Editing a nanobody against a Mammaliicoccus phosphatase

The target was a phosphatase from Mammaliicoccus, possibly just one domain of it.

Target sequence: MDKVERIIKTIKAEKNRTDKHFKGIEFNIRQNEVVMIFDYDETVNNVKQDPHYIKHNKDPEWLTLEELEKIQQALHEQNIHFIERRDEFM

Starting nanobody, numbered sequentially along its chain like the target: QVQLVESGGGLVQAGGSLRLSCAASGSVSSINIMGWYRQAPGKERELVAAIGSGGGSTYYADSVKGRFTISRDNAKNTVYLQMNSLKPEDTAVYYCAAYDASKGKTYWGQGTQVTVSS

Predicted structure:
Amino acid sequence: MDKVERIIKTIKAEKNRTDKHFKGIEFNIRQNEVVMIFDYDETVNNVKQDPHYIKHNKDPEWLTLEELEKIQQALHEQNIHFIERRDEFM
Amino acid sequence: QVQLVESGGGLVQAGGSLRLSCAASGSVSSINIMGWYRQAPGKERELVAAIGSGGGSTYYADSVKGRFTISRDNAKNTVYLQMNSLKPEDTAVYYCAAYDASKGKTYWGQGTQVTVSS
């Protein structure tokens, strides 16, 4: 399974988790460097129902620009919310 | 608010090693990524290494791959940069940074000087 396919599969799995409330994906872009971050609402019922909630967020993924394009296209097709930031510090 | 305190910089001969530490305190529970930038005189600041809050996702700049290792102590909210086989080109101020995606904020340390003599 290539990297892009693995990442899309992971995002779909996170969207369907019942122990965390997945909000969507943030892409941080600086020149040719991209990091993809899984964003969660840490204030909803998932915290009340899973005492391990705060320890199980998915780690970020580091991407090329080509991988970014492929992942964003897949997220559009799946109606999965994402945002982009051009953060000068990351 | 998040405070970052760096330590471990100094003067070292080429081929030597240093270990930088960055301790995070304050409202740290939603930090997603911590890492190290460096800036040499006359150059732009560059990302050197980064690690996800879970400890398994790492990034290294090509210029430091195989020589530098980033690690995290989950219990202490502290990240480390082990710098081996140091070169004069590694001379810079090294800054710790932490990113909180839920707030859209990057936090910066004060910087620690690393000087590698030939």

Every structure and outcome here came from computer prediction, with no laboratory measurement behind it.

The first round combined Ile33Leu in CDR1, Ala50Val and Gly55Leu in CDR2, and Tyr99Asn in CDR3. Ile33 had rested on the target's Val35, Ile37 and Pro60, and Ala50 on its Trp62. Gly55's backbone had hydrogen-bonded to target Asp59, while Tyr99 had lain against target Glu26 and Ile37 and hydrogen-bonded to Glu26 and Arg85. Predicted binding seemed far weaker than for the starting design, which remained the current lead. The variant could not be placed reliably on the target, and no single edit could be blamed.

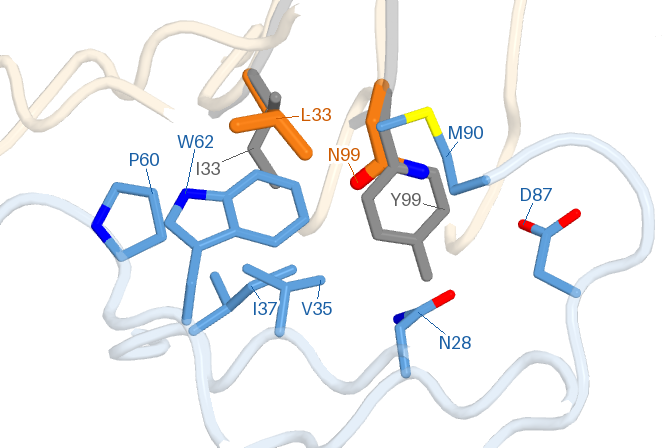
Ile33Leu and Tyr99Asn laid onto the earlier pose near target Val35, Ile37 and Pro60, with old side chains gray, new ones orange and target residues blue. Dashes in these pictures mark polar contacts in a single prediction; only those that persist from model to model count as bonds in the text.

Round two made Gly54Leu in CDR2, where the glycine had offered only a backbone hydrogen bond to target Asp59. The edit was expected to improve binding, and the variant became the current lead. Leucine kept that bond and settled against the target loop formed by Ile54, His56, Asn57, Lys58 and Asp59. The binder's Ser29 and Asn32 also gained contacts along this loop. The side chain probably buried surface that glycine had left uncovered.

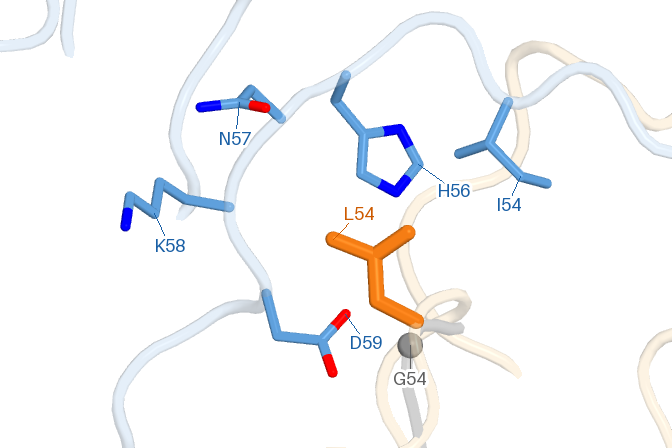
Gly54Leu beside target Ile54, His56, Asn57, Lys58 and Asp59.

Round three brought Ser30Gly, Gly55Ser, Gly104Arg and Thr106Gly. Gly55 had bonded to target Asp59 through its backbone, while Ser30, Gly104 and Thr106 had only grazed the target's Lys55, Arg85 and Phe89, respectively. The computed effect on binding was strongly negative. Ser55 added a hydrogen bond to Asp59, and Arg104 formed salt bridges with target Glu26 and Asp39, but it also sat close to the positive Arg85. The binder's framework residues Tyr37 and Leu47 lost contacts with target Phe89 and Met90. Repulsion and a loosened framework may both have contributed.

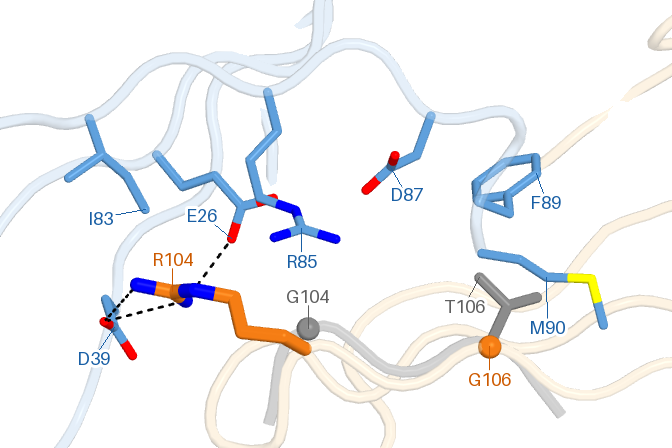
Gly104Arg and Thr106Gly with target Glu26, Asp39, Arg85, Phe89 and Met90.

Round four tried Ser29Leu in CDR1. The serine had leaned on target Tyr53 and shared a backbone-to-backbone hydrogen bond with target Lys55. With leucine, modelled binding came out weaker than for the current lead. Both contacts gave way to a faint touch on Lys55, suggesting that the larger side chain kept the two loops from approaching closely.

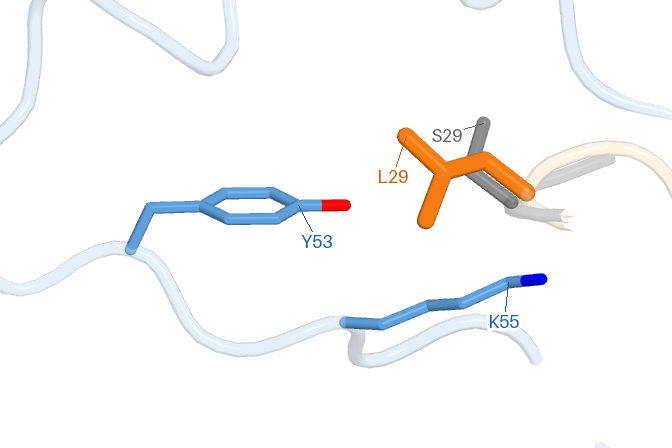
Ser29Leu near target Tyr53 and Lys55.

In round five, Ala101Arg replaced a small CDR3 residue that had sat on target Ile37. Predicted binding strength was far below that of the current lead. Arginine lay against target Glu26 and Asp39 and made a salt bridge with the latter, but the Ile37 contact disappeared. So did the hydrogen bond from binder Ser102 to Asp39, and framework contacts with target Phe89 and Met90. The new charge pair apparently could not pay for the close fit it disturbed.

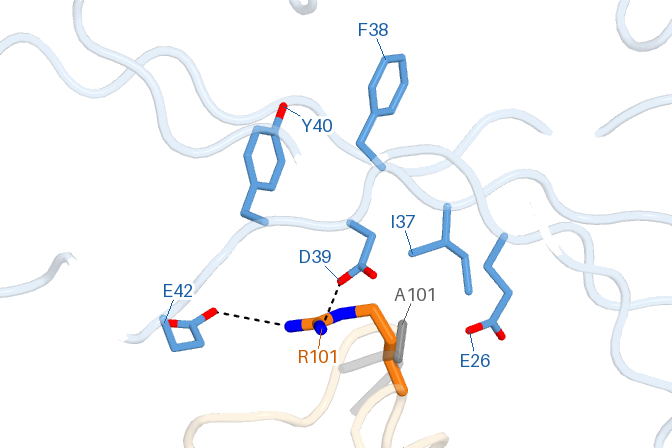
Ala101Arg with target Glu26, Ile37 and Asp39.

Round six made Leu54Tyr, replacing the leucine that had nestled against the target loop from Ile54 to Asp59. This was expected to leave binding about as it was, and leucine stayed. Tyrosine preserved the backbone bond to Asp59, covered part of the same loop and hydrogen-bonded to target Asn57. CDR1 traded its contacts with target Tyr53, Lys55 and His56 for others at Phe38 and Glu42. The position seemed to reward bulk without demanding one particular shape.

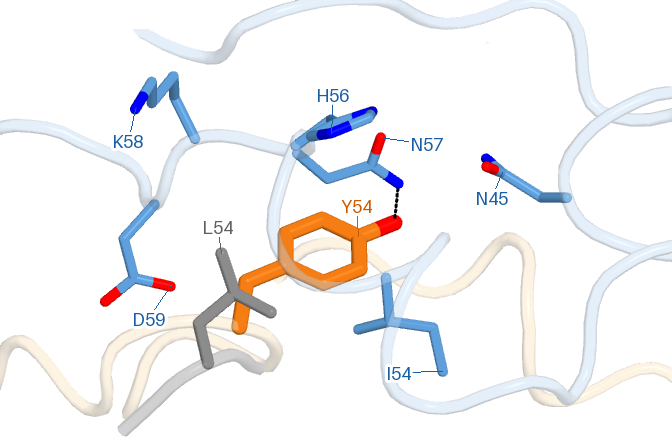
Leu54Tyr against target Ile54, Asn57, Lys58 and Asp59.

Round seven introduced Gly52Ser in CDR2, where glycine had only brushed target Asp59 and Pro60. The computed outcome was sharply negative for binding. Serine hydrogen-bonded to Asp59 and pressed on Pro60, while the binder's Ser29 and Asn32 lost their hold on target Tyr53, Lys55 and His56. Similar losses had been tolerated in round six, so they hardly explained the drop. Perhaps even a small side chain crowded this spot or altered the shape of CDR2.

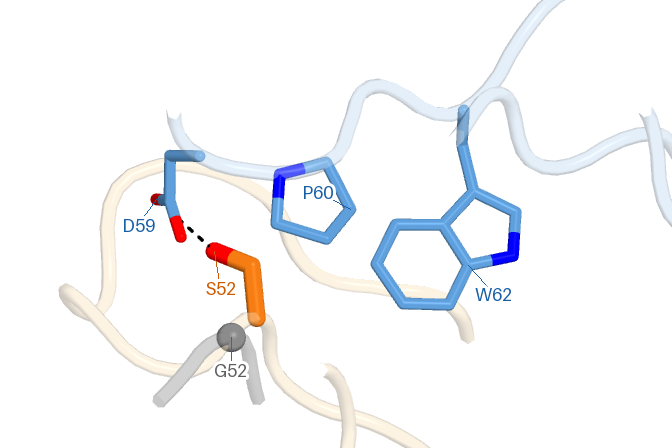
Gly52Ser beside target Asp59, Pro60 and Trp62.

Round eight combined Gly52Ala, Thr58Tyr, Tyr59Phe and Ala97Tyr. Tyr59 had hydrogen-bonded to target Glu33 and rested on Glu33 and Trp62. The others had been on the fringe, with Gly52 near target Asp59 and Pro60, Thr58 near Trp62 and Ala97 near Phe89. Modelled binding came out much weaker than for the current lead, with no trustworthy pose. Filling position 52 again and removing Tyr59's hydroxyl were plausible causes, though the added tyrosines could also have mattered.

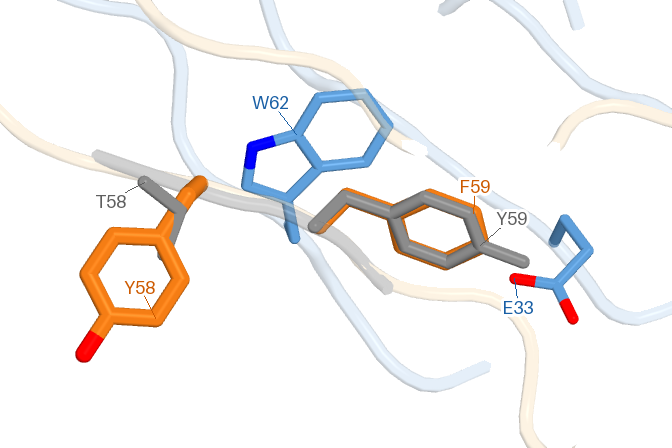
Tyr59Phe and Thr58Tyr laid onto the earlier pose near target Glu33 and Trp62.

Round nine tested Ile33Thr alone. The isoleucine had sat in a hydrophobic patch made of target Val35, Ile37, Pro60 and Phe89. Predicted binding seemed far weaker than for the current lead, and no dependable arrangement of the complex emerged. Threonine branches like isoleucine but is smaller and polar, so it probably filled the patch poorly and brought a hydroxyl among nonpolar groups.

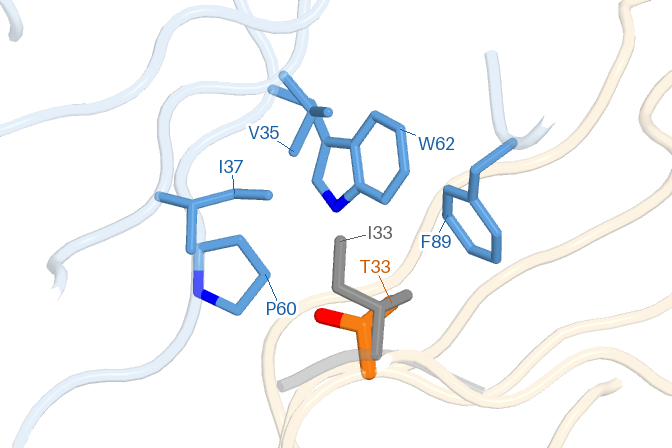
Ile33Thr laid onto the earlier pose among target Val35, Ile37, Pro60 and Phe89.

Round ten made Tyr99Lys. The tyrosine had hydrogen-bonded to target Glu26 and lain against Glu26, Ile37 and Phe89. The edit was expected to weaken binding greatly. The nanobody took up a different pose in which lysine had no consistent partner. A positive charge might look suited to Glu26, but a flexible chain evidently could not replace a flat ring with a polar tip.

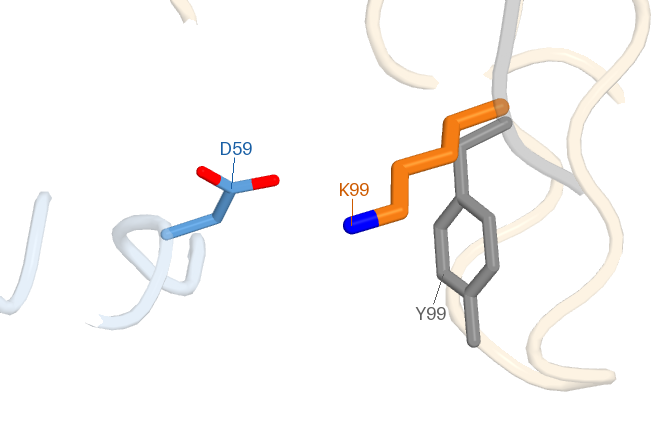
Tyr99Lys with the old binder laid onto the new pose, showing target Asp59.

Round eleven tried Ile33Phe, again replacing the residue seated on target Val35, Ile37, Pro60 and Phe89. The computed effect on binding was heavily negative, and the pose was uncertain. Since a larger hydrophobic residue fared badly, as the smaller polar one had, the patch probably required a particular size and shape.

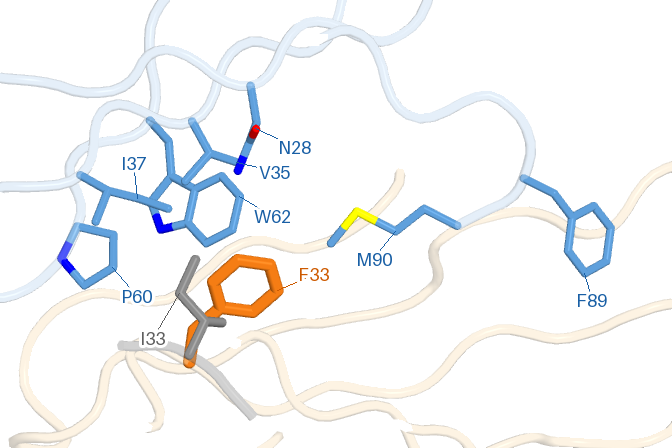
Ile33Phe among target Val35, Ile37, Pro60, Trp62 and Phe89.

Round twelve combined Ser30Asp, Gly56Leu, Tyr59His and Thr106Ile. Ser30 and Thr106 had skimmed target Lys55 and Phe89, Gly56's backbone had bonded to Asp59, and Tyr59 had engaged Glu33 and Trp62. Modelled binding came out about equal to the current lead's, and the edits were not kept. His59 retained the Glu33 hydrogen bond and the Trp62 contact, and Leu56 retained the backbone bond. Asp30 paired with Lys55 but approached the negative target Glu42. Ile106 reached Phe89 and Met90 as the framework lost some contacts there. Gains and losses may have cancelled.

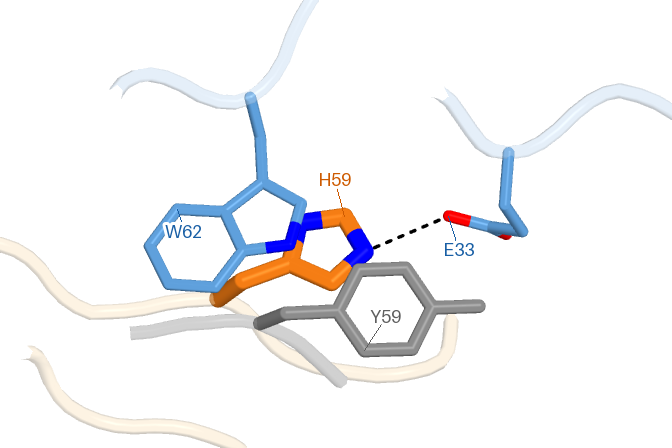
Tyr59His with target Glu33 and Trp62.

Round thirteen made Val28Ile, Met34Phe, Ser53Ala and Gly56Glu. Val28 and Met34 had no lasting contact with the target, while Ser53 and Gly56 had bonded to its Asp59 through their backbones. Predicted binding strength was higher, and this variant became the current lead with all four edits. Ala53 now rested on target Ile54, Ile28 lightly touched target Pro51 and Ile54, and Phe34 stayed out of contact. Both backbone bonds survived, although Glu56 put a like charge near Asp59. Extra nonpolar contact with Ile54 may have helped, but no edit could be credited individually.

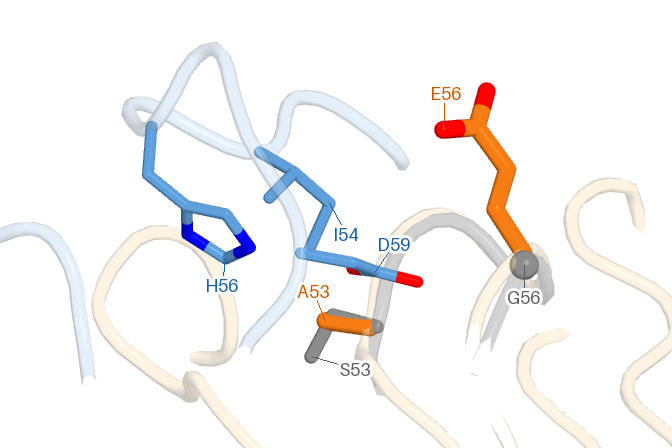
Ser53Ala and Gly56Glu near target Ile54, His56 and Asp59.

Round fourteen tried Ile28Gln, at a CDR1 position that had only grazed target Pro51 and Ile54. Binding was expected to stay about the same, and isoleucine was retained. Glutamine still brushed Ile54. This suggested a tolerant edge position, and that Ile28's hydrophobic character had contributed little to the previous gain.

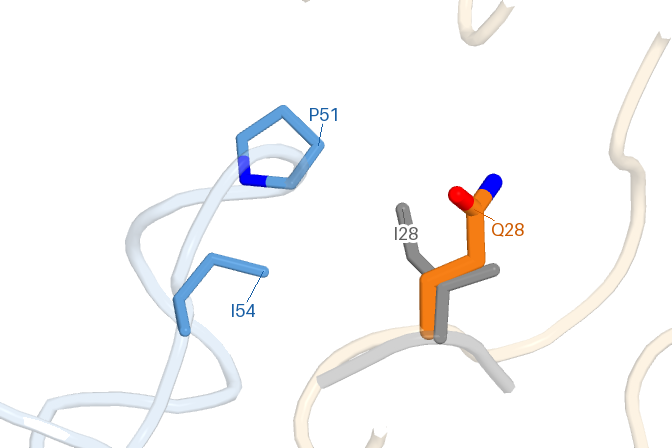
Ile28Gln near target Pro51 and Ile54.

Round fifteen brought Ala53Tyr, Ser57Asp, Tyr99Leu and Gly104Arg. Ala53 had touched target Ile54 and bonded to Asp59, and Ser57 had bonded to Asp59 and the Pro60 backbone. Tyr99 had hydrogen-bonded to target Glu26 and Asn28 while covering Ile37 and Phe89, and Gly104 had skirted Arg85 and Glu88. The computed outcome was strongly negative for binding. The pose changed, with Leu99 moving to target Val35, Pro60 and Trp62, and Arg104 pairing with Glu26. Tyr53 and Asp57 no longer bonded to Asp59, and Asp57 set a like charge beside it. Losing Tyr99 may have been enough, but the causes could not be separated.

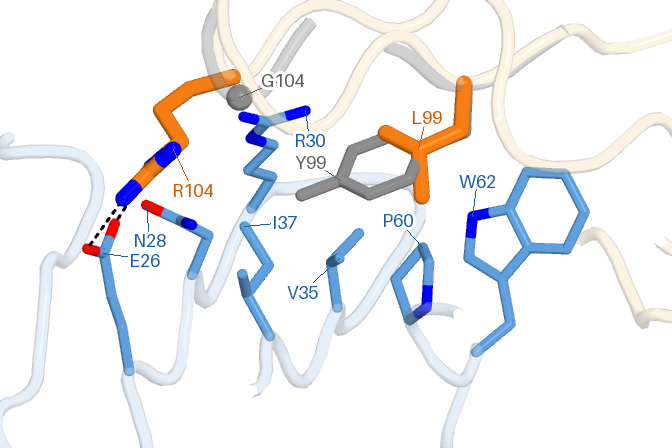
Tyr99Leu and Gly104Arg, with the old binder laid onto the new pose, near target Glu26, Val35, Ile37, Pro60 and Trp62.

Round sixteen made Ser57Glu in CDR2. Serine had hydrogen-bonded to target Asp59 through its own backbone, and also to the backbone of target Pro60. With glutamate, modelled binding came out weaker than for the current lead. The Asp59 bond remained, but the Pro60 bond was lost and the new carboxylate lay near target Glu61. The missing bond and charge repulsion likely both played a part.

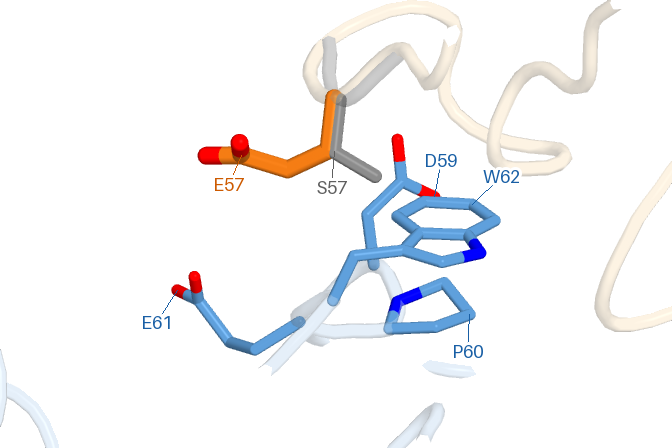
Ser57Glu beside target Asp59, Pro60 and Glu61.

The best design overall was the one from round thirteen, carrying Val28Ile, Met34Phe, Ser53Ala, Gly54Leu and Gly56Glu. It was predicted to bind far better than the starting nanobody, with a confidently modelled interface.

Final sequence: QVQLVESGGGLVQAGGSLRLSCAASGSISSINIFGWYRQAPGKERELVAAIGALGESTYYADSVKGRFTISRDNAKNTVYLQMNSLKPEDTAVYYCAAYDASKGKTYWGQGTQVTVSS

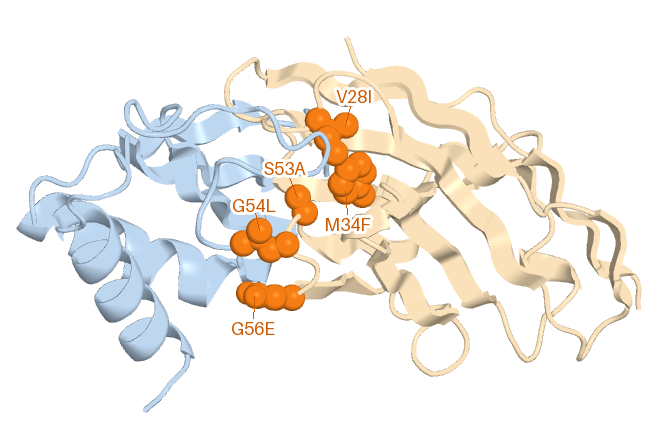
The whole final complex, with the target pale blue, the binder pale orange and side chains that differ from the start as orange spheres.

Against this target, the predictions favored a well-fitted hydrophobic center. That meant binder Ile33 on target Val35, Ile37, Pro60, Trp62 and Phe89, a small Ala101 on Ile37, and Tyr99 supplying both a ring and hydrogen bonds to Glu26 and Asn28. Binder Tyr59 engaged target Glu33 and Trp62, a role histidine also appeared able to fill, while framework Tyr37 and Leu47 held the target's Phe89 and Met90 end.

They also favored a CDR2 whose backbone, from positions 53 to 57, wrapped around target Asp59, with glycine at 52, a bulky leucine or tyrosine at 54 and serine at 57. Serine suited binder position 29, while 28 and 56 allowed more variety. The changes to avoid were resizing Ile33, replacing Tyr99, adding a side chain at 52, enlarging Ser29 and putting an acid at 57. Reaching for the target's acidic residues with arginine from CDR3 produced salt bridges, but always in designs predicted to bind much more weakly.